Biochemist: The target is an acyltransferase from Polaribacter aestuariivivens: MNKILSNPIYYLYRAFKKLINFFFFVVGNIYFKLIGMDFSFFKVKMDRIPHIILYQNAKITLGENVVITSCSSTNPIGVKHKCILAVLNSGAQINIGNNTGITGASICCSTQVDIGSNVYIGSGVGIWDTDFHPINWKEREKRPNDGKSLPIKIGDNVFIGANSIILKGVTIDDGAVIGAGSVVSRNVGSNEIVAGNPAKKIKKIIYE

The starting nanobody, numbered sequentially, is: EVQLVESGGGLVQAGGSLRLSCVASGIIPSDSPMAWYRQPPGNERDWVATINEDRLFYADSVKGRFTVSRDNAKNTLYLQMNSLEPEDTATYYCWDDDEDIWGQGTLVTVSS

Structural biologist: All structures and effects on binding here are computed, so they are plausible guesses rather than measurements.

Biochemist: What does Y58->N + D100->E do to the nanobody?

Structural biologist: Y58 in CDR2 hydrogen-bonds through its backbone to target Q93, and D100 in CDR3 rests against target K148. The design ranks worse than the parent sequence. It has no reliable predicted placement, so contacts cannot show which edit is responsible.

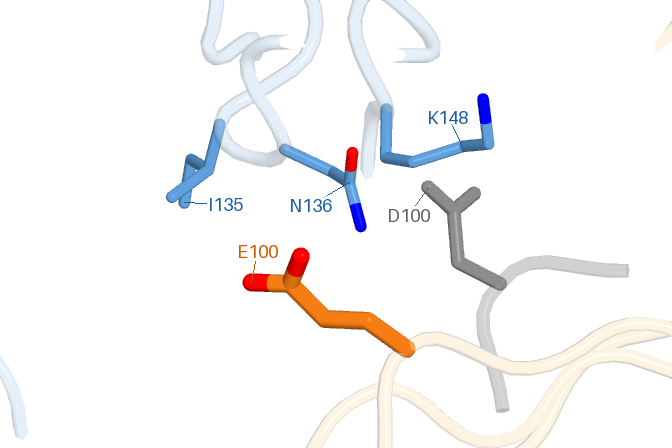
D100->E is shown with target I135, N136 and K148, with the old side chain gray, the new one orange and target residues blue. The close-ups each come from a single predicted structure, whose polar contacts are dashed; the discussion ignores those that don't recur across predictions.

Biochemist: And M34->L + D97->Y?

Structural biologist: M34 in CDR1 makes no consistent target contact, while D97 in CDR3 touches target L150. The pair is expected to reduce affinity. No clear binding arrangement emerges, and either edit could be the cause.

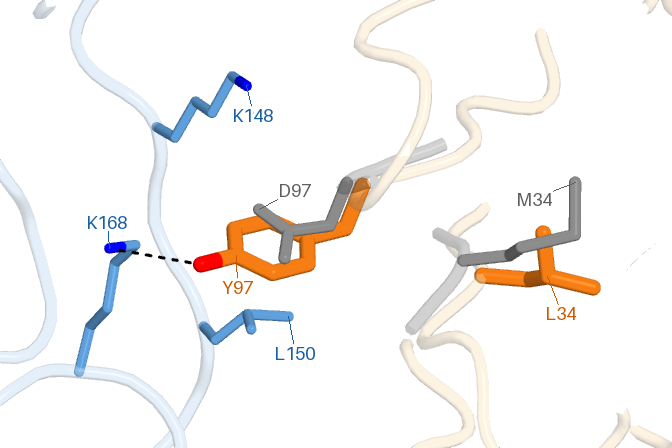
M34->L + D97->Y is shown with target K148, L150 and K168.

Biochemist: What about E53->G + F57->W, in CDR2?

Structural biologist: E53 grazes target N187, and F57 lies against target P151. This design ranks better and becomes the parent sequence. G53 makes no lasting contact, but W57 spreads across target Q112, D114, P151, I152 and K153. The larger ring probably covers this patch more fully, though the glycine may also contribute.

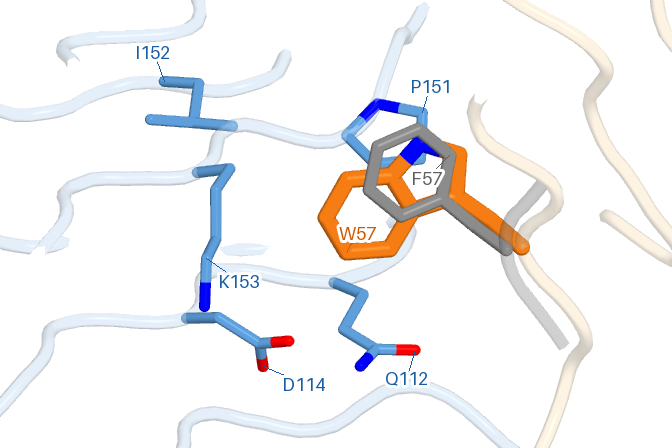
F57->W is shown with target Q112, D114, P151, I152 and K153.

Biochemist: How does R55->S + W95->E fare?

Structural biologist: R55 in CDR2 meets target K153 and T171, and W95 in CDR3 covers target K148 and L150. The design ranks far worse, with no dependable placement. Glutamate presumably cannot replace a broad ring against leucine and lysine's hydrocarbon stem, but shortening residue 55 could matter too.

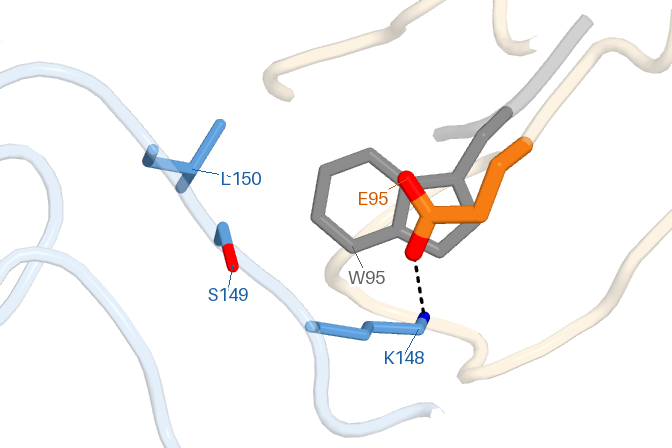
W95->E is shown with target K148, S149 and L150.

Biochemist: What happens with Y58->T + D97->W?

Structural biologist: Y58 now only brushes target Q93 and Q112, while D97 touches target L150. Reduced affinity is expected. T58 skims target Q112, and W97 keeps the leucine contact. Binder R45 gains a salt bridge to target D146 and binder D60 meets target K59, while W57 loses target I152. These mixed changes don't readily explain the decline.

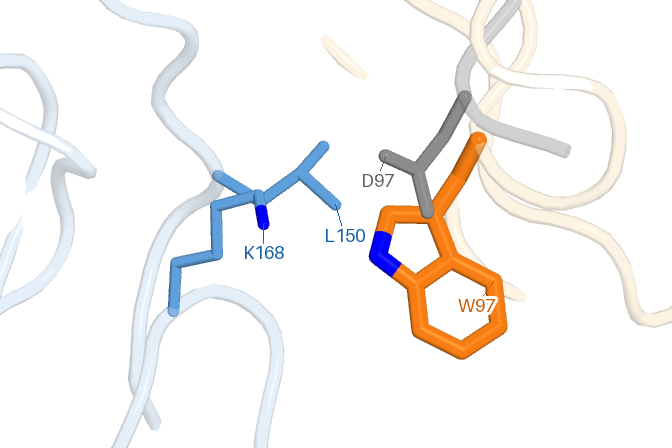
D97->W is shown with target L150 and K168.

Biochemist: And T50->V + D97->E?

Structural biologist: T50 in CDR2 sits against target P151, and D97 against its neighbor L150. This one ranks worse. V50 touches both, while E97 and binder R45 form salt bridges with target K168 and D146, respectively. However, binder A59 and D60 lose their hold on target G91, including a backbone hydrogen bond, which may outweigh the gains.

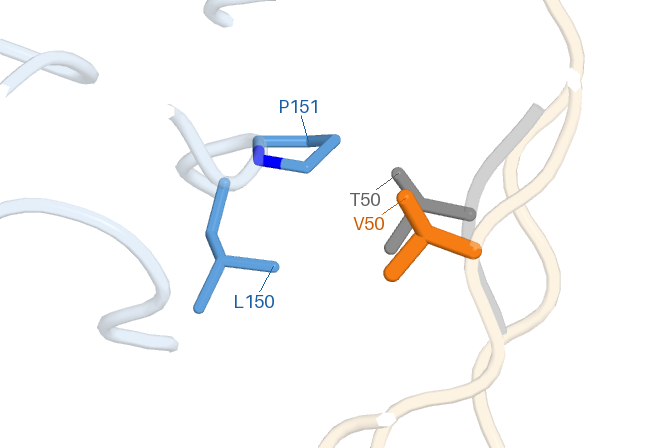
T50->V is shown with target L150 and P151.

Biochemist: What does P33->T do alone?

Structural biologist: P33 in CDR1 rests on target L150. The edit is expected to reduce affinity sharply, and no convincing complex emerges. Proline probably supplies both a compact nonpolar surface and a backbone restraint that threonine lacks.

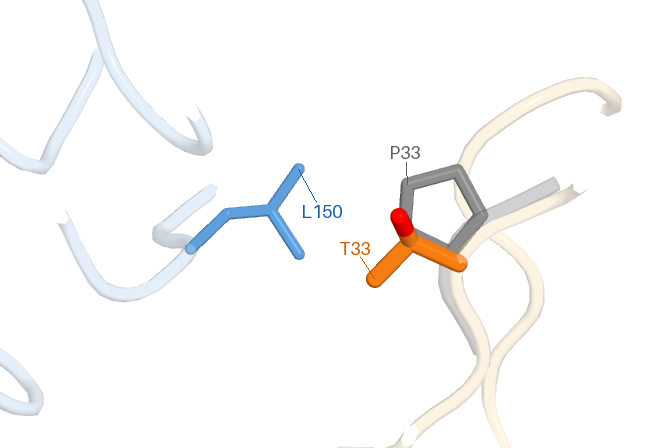
P33->T is shown with target L150.

Biochemist: And Y58->T by itself?

Structural biologist: Y58 lightly touches target Q93 and Q112. The ranking is essentially unchanged, and the parent sequence stays. T58 still grazes target Q112, so the ring seems dispensable. That points to D97->W as the likelier liability in their earlier pairing.

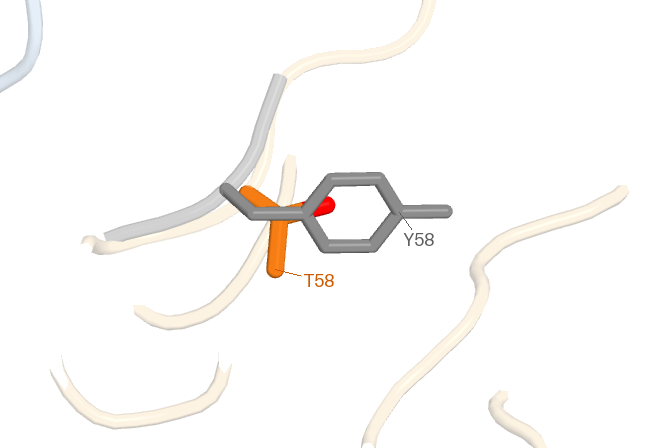
Y58->T is shown with no target residue close enough to draw.

Biochemist: What about P33->S?

Structural biologist: This also replaces the proline against target L150. The design ranks far worse and cannot be placed reliably. Serine is unbranched, so losing proline seems a better explanation than threonine's particular shape.

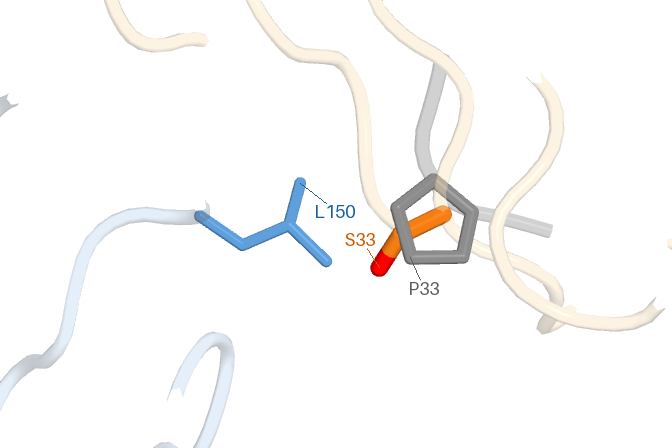
P33->S is shown with target L150.

Biochemist: How does N52->S + W57->Y compare?

Structural biologist: N52 in CDR2 hydrogen-bonds to the backbone of target G169, and W57 covers the patch around target P151. Together the edits are expected to reduce affinity. S52 has no consistent contact, and Y57 retains only target Q112 and P151, although binder K63 gains a hydrogen bond to target Q93. Shorter reach at either edited position could explain it.

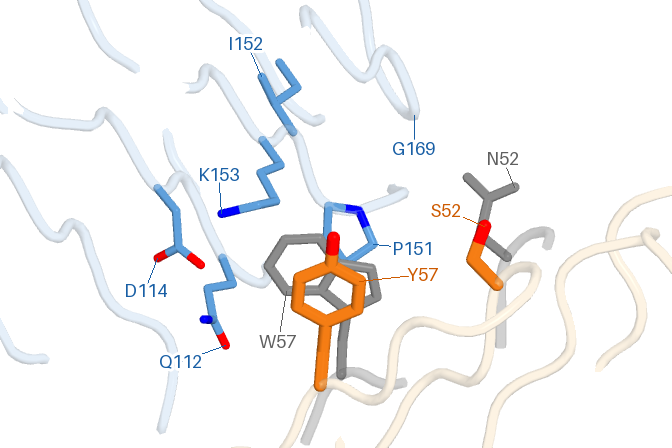
N52->S + W57->Y is shown with target Q112, D114, P151, I152, K153 and G169.

Biochemist: And N52->F + W95->Y?

Structural biologist: N52 bonds to target G169, while W95 lies over target K148 and L150. The result ranks far worse, with no trustworthy arrangement. Phenylalanine's side chain cannot make that hydrogen bond, and tyrosine offers less surface than tryptophan; either might be costly.

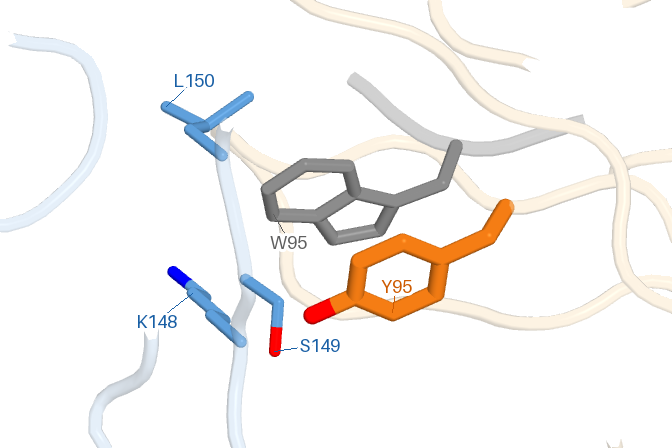
W95->Y is shown with target K148, S149 and L150.

Biochemist: What comes of R55->K + D97->Y?

Structural biologist: R55 contacts target K153 and T171, and D97 contacts target L150. The pair is expected to enhance affinity, so both enter the parent sequence. K55 keeps only target T171. Y97 lies against target K148, L150 and K168, with a backbone hydrogen bond to K148. Binder Y58 and K63 gain hydrogen bonds to target Q93, while N52 loses its bond to target G169.

The ring plausibly suits the leucine and lysine stems. Still, D97->Y ranks worse alongside M34->L in the starting sequence, so context seems to matter, and neither edit earns sole credit.

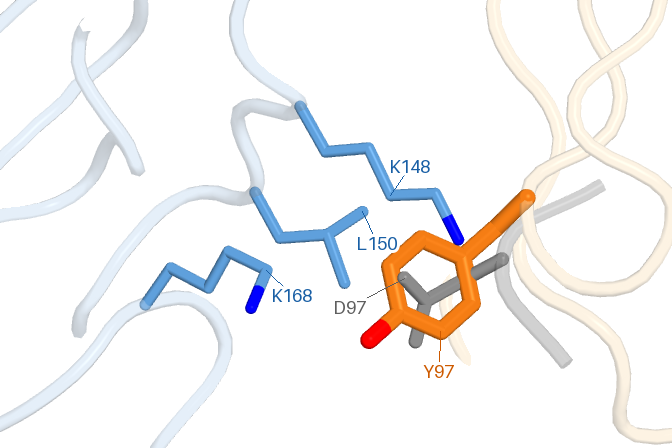
D97->Y is shown with target K148, L150 and K168.

Biochemist: What about N52->D + Y97->Q?

Structural biologist: N52 now just skims target L150 and G169, while Y97 engages target K148, L150 and K168. This design ranks far worse, and its placement is uncertain. Losing the ring may hurt, as may putting a negative charge near a backbone carbonyl.

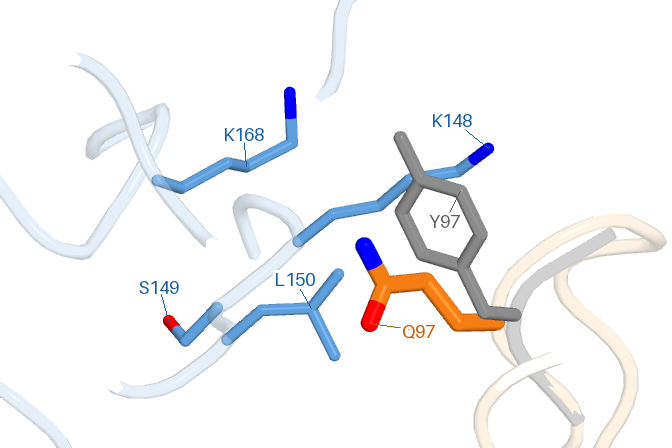
Y97->Q is overlaid on the parent sequence's pose, with target K148, S149, L150 and K168.

Biochemist: And P33->L?

Structural biologist: P33 still sits against target L150. A large reduction in affinity is expected, with no credible pose. Since a nonpolar replacement fares like the polar ones, proline's shape or rigidity probably matters beyond its hydrophobicity.

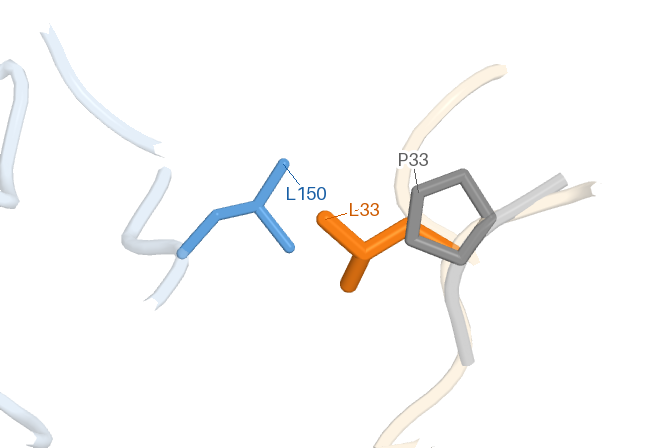
P33->L is overlaid on the parent sequence's pose, with target L150.

Biochemist: How about N52->S + K55->I?

Structural biologist: N52 brushes target L150 and G169, and K55 leans on target T171. The design ranks far worse, leaving no dependable contacts to inspect. Branched, uncharged isoleucine may substitute poorly for flexible lysine, but N52->S also appears in an earlier lower-ranking pair.

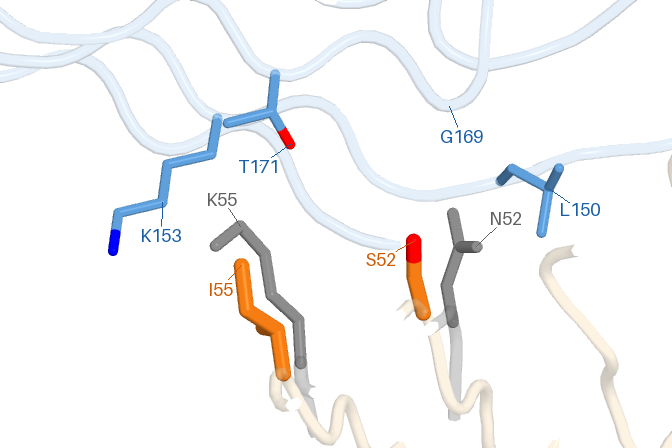
N52->S + K55->I is shown with target L150, K153, G169 and T171.

Biochemist: What does N52->R do?

Structural biologist: N52 has only those glancing contacts with target L150 and G169. The design ranks better and becomes the parent sequence. R52 restores the hydrogen bond to the backbone of target G169, probably because its longer side chain carries a donor within reach. Meanwhile, binder W47 trades target Q112 for A92, K55 loses target T171, and W57 loses target D114.

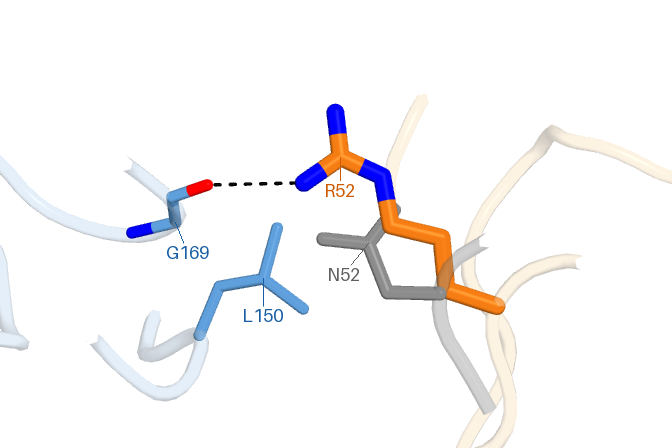
N52->R is shown with target L150 and G169.

Biochemist: Which design is best overall?

Structural biologist: The one carrying N52->R + E53->G + R55->K + F57->W + D97->Y. It ranks far better than the start, and its interface is predicted with moderate confidence: EVQLVESGGGLVQAGGSLRLSCVASGIIPSDSPMAWYRQPPGNERDWVATIRGDKLWYADSVKGRFTVSRDNAKNTLYLQMNSLEPEDTATYYCWDYDEDIWGQGTLVTVSS

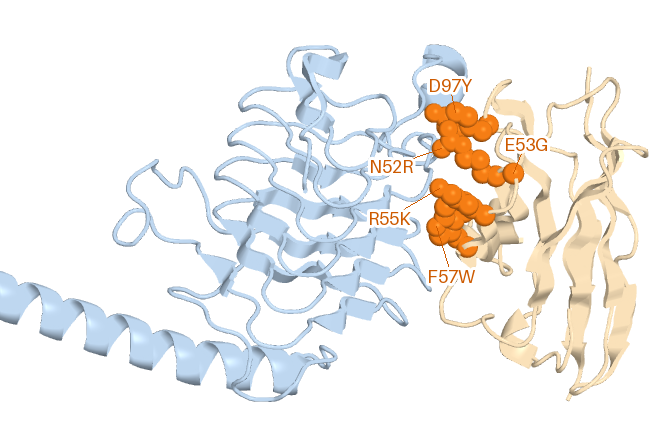
The whole final complex shows the target in pale blue and the binder in pale orange, with changed side chains as orange spheres.

Biochemist: What does this target want from a binder?

Structural biologist: The predictions favor rings against the target's stretch from K148 to P151. On the binder, that means proline at 33, tryptophan at 57 and 95, and tyrosine at 97, though the aromatic preferences come from paired edits. They also favor a long hydrogen-bond donor, arginine, at 52 to reach target G169.

Binder T50 supports the contact with target P151, while W47, residues 58 to 60 and K63 engage target G91 to Q93, partly through backbone bonds. Position 58 tolerates threonine, and the better designs keep a long, positive side chain at 55.

The predictions argue against replacing binder P33 and, less directly, against shrinking either tryptophan at 57 or 95, putting serine, aspartate or phenylalanine at 52, or putting tryptophan, glutamate or glutamine at 97. Extra salt bridges alone do not ensure a better ranking.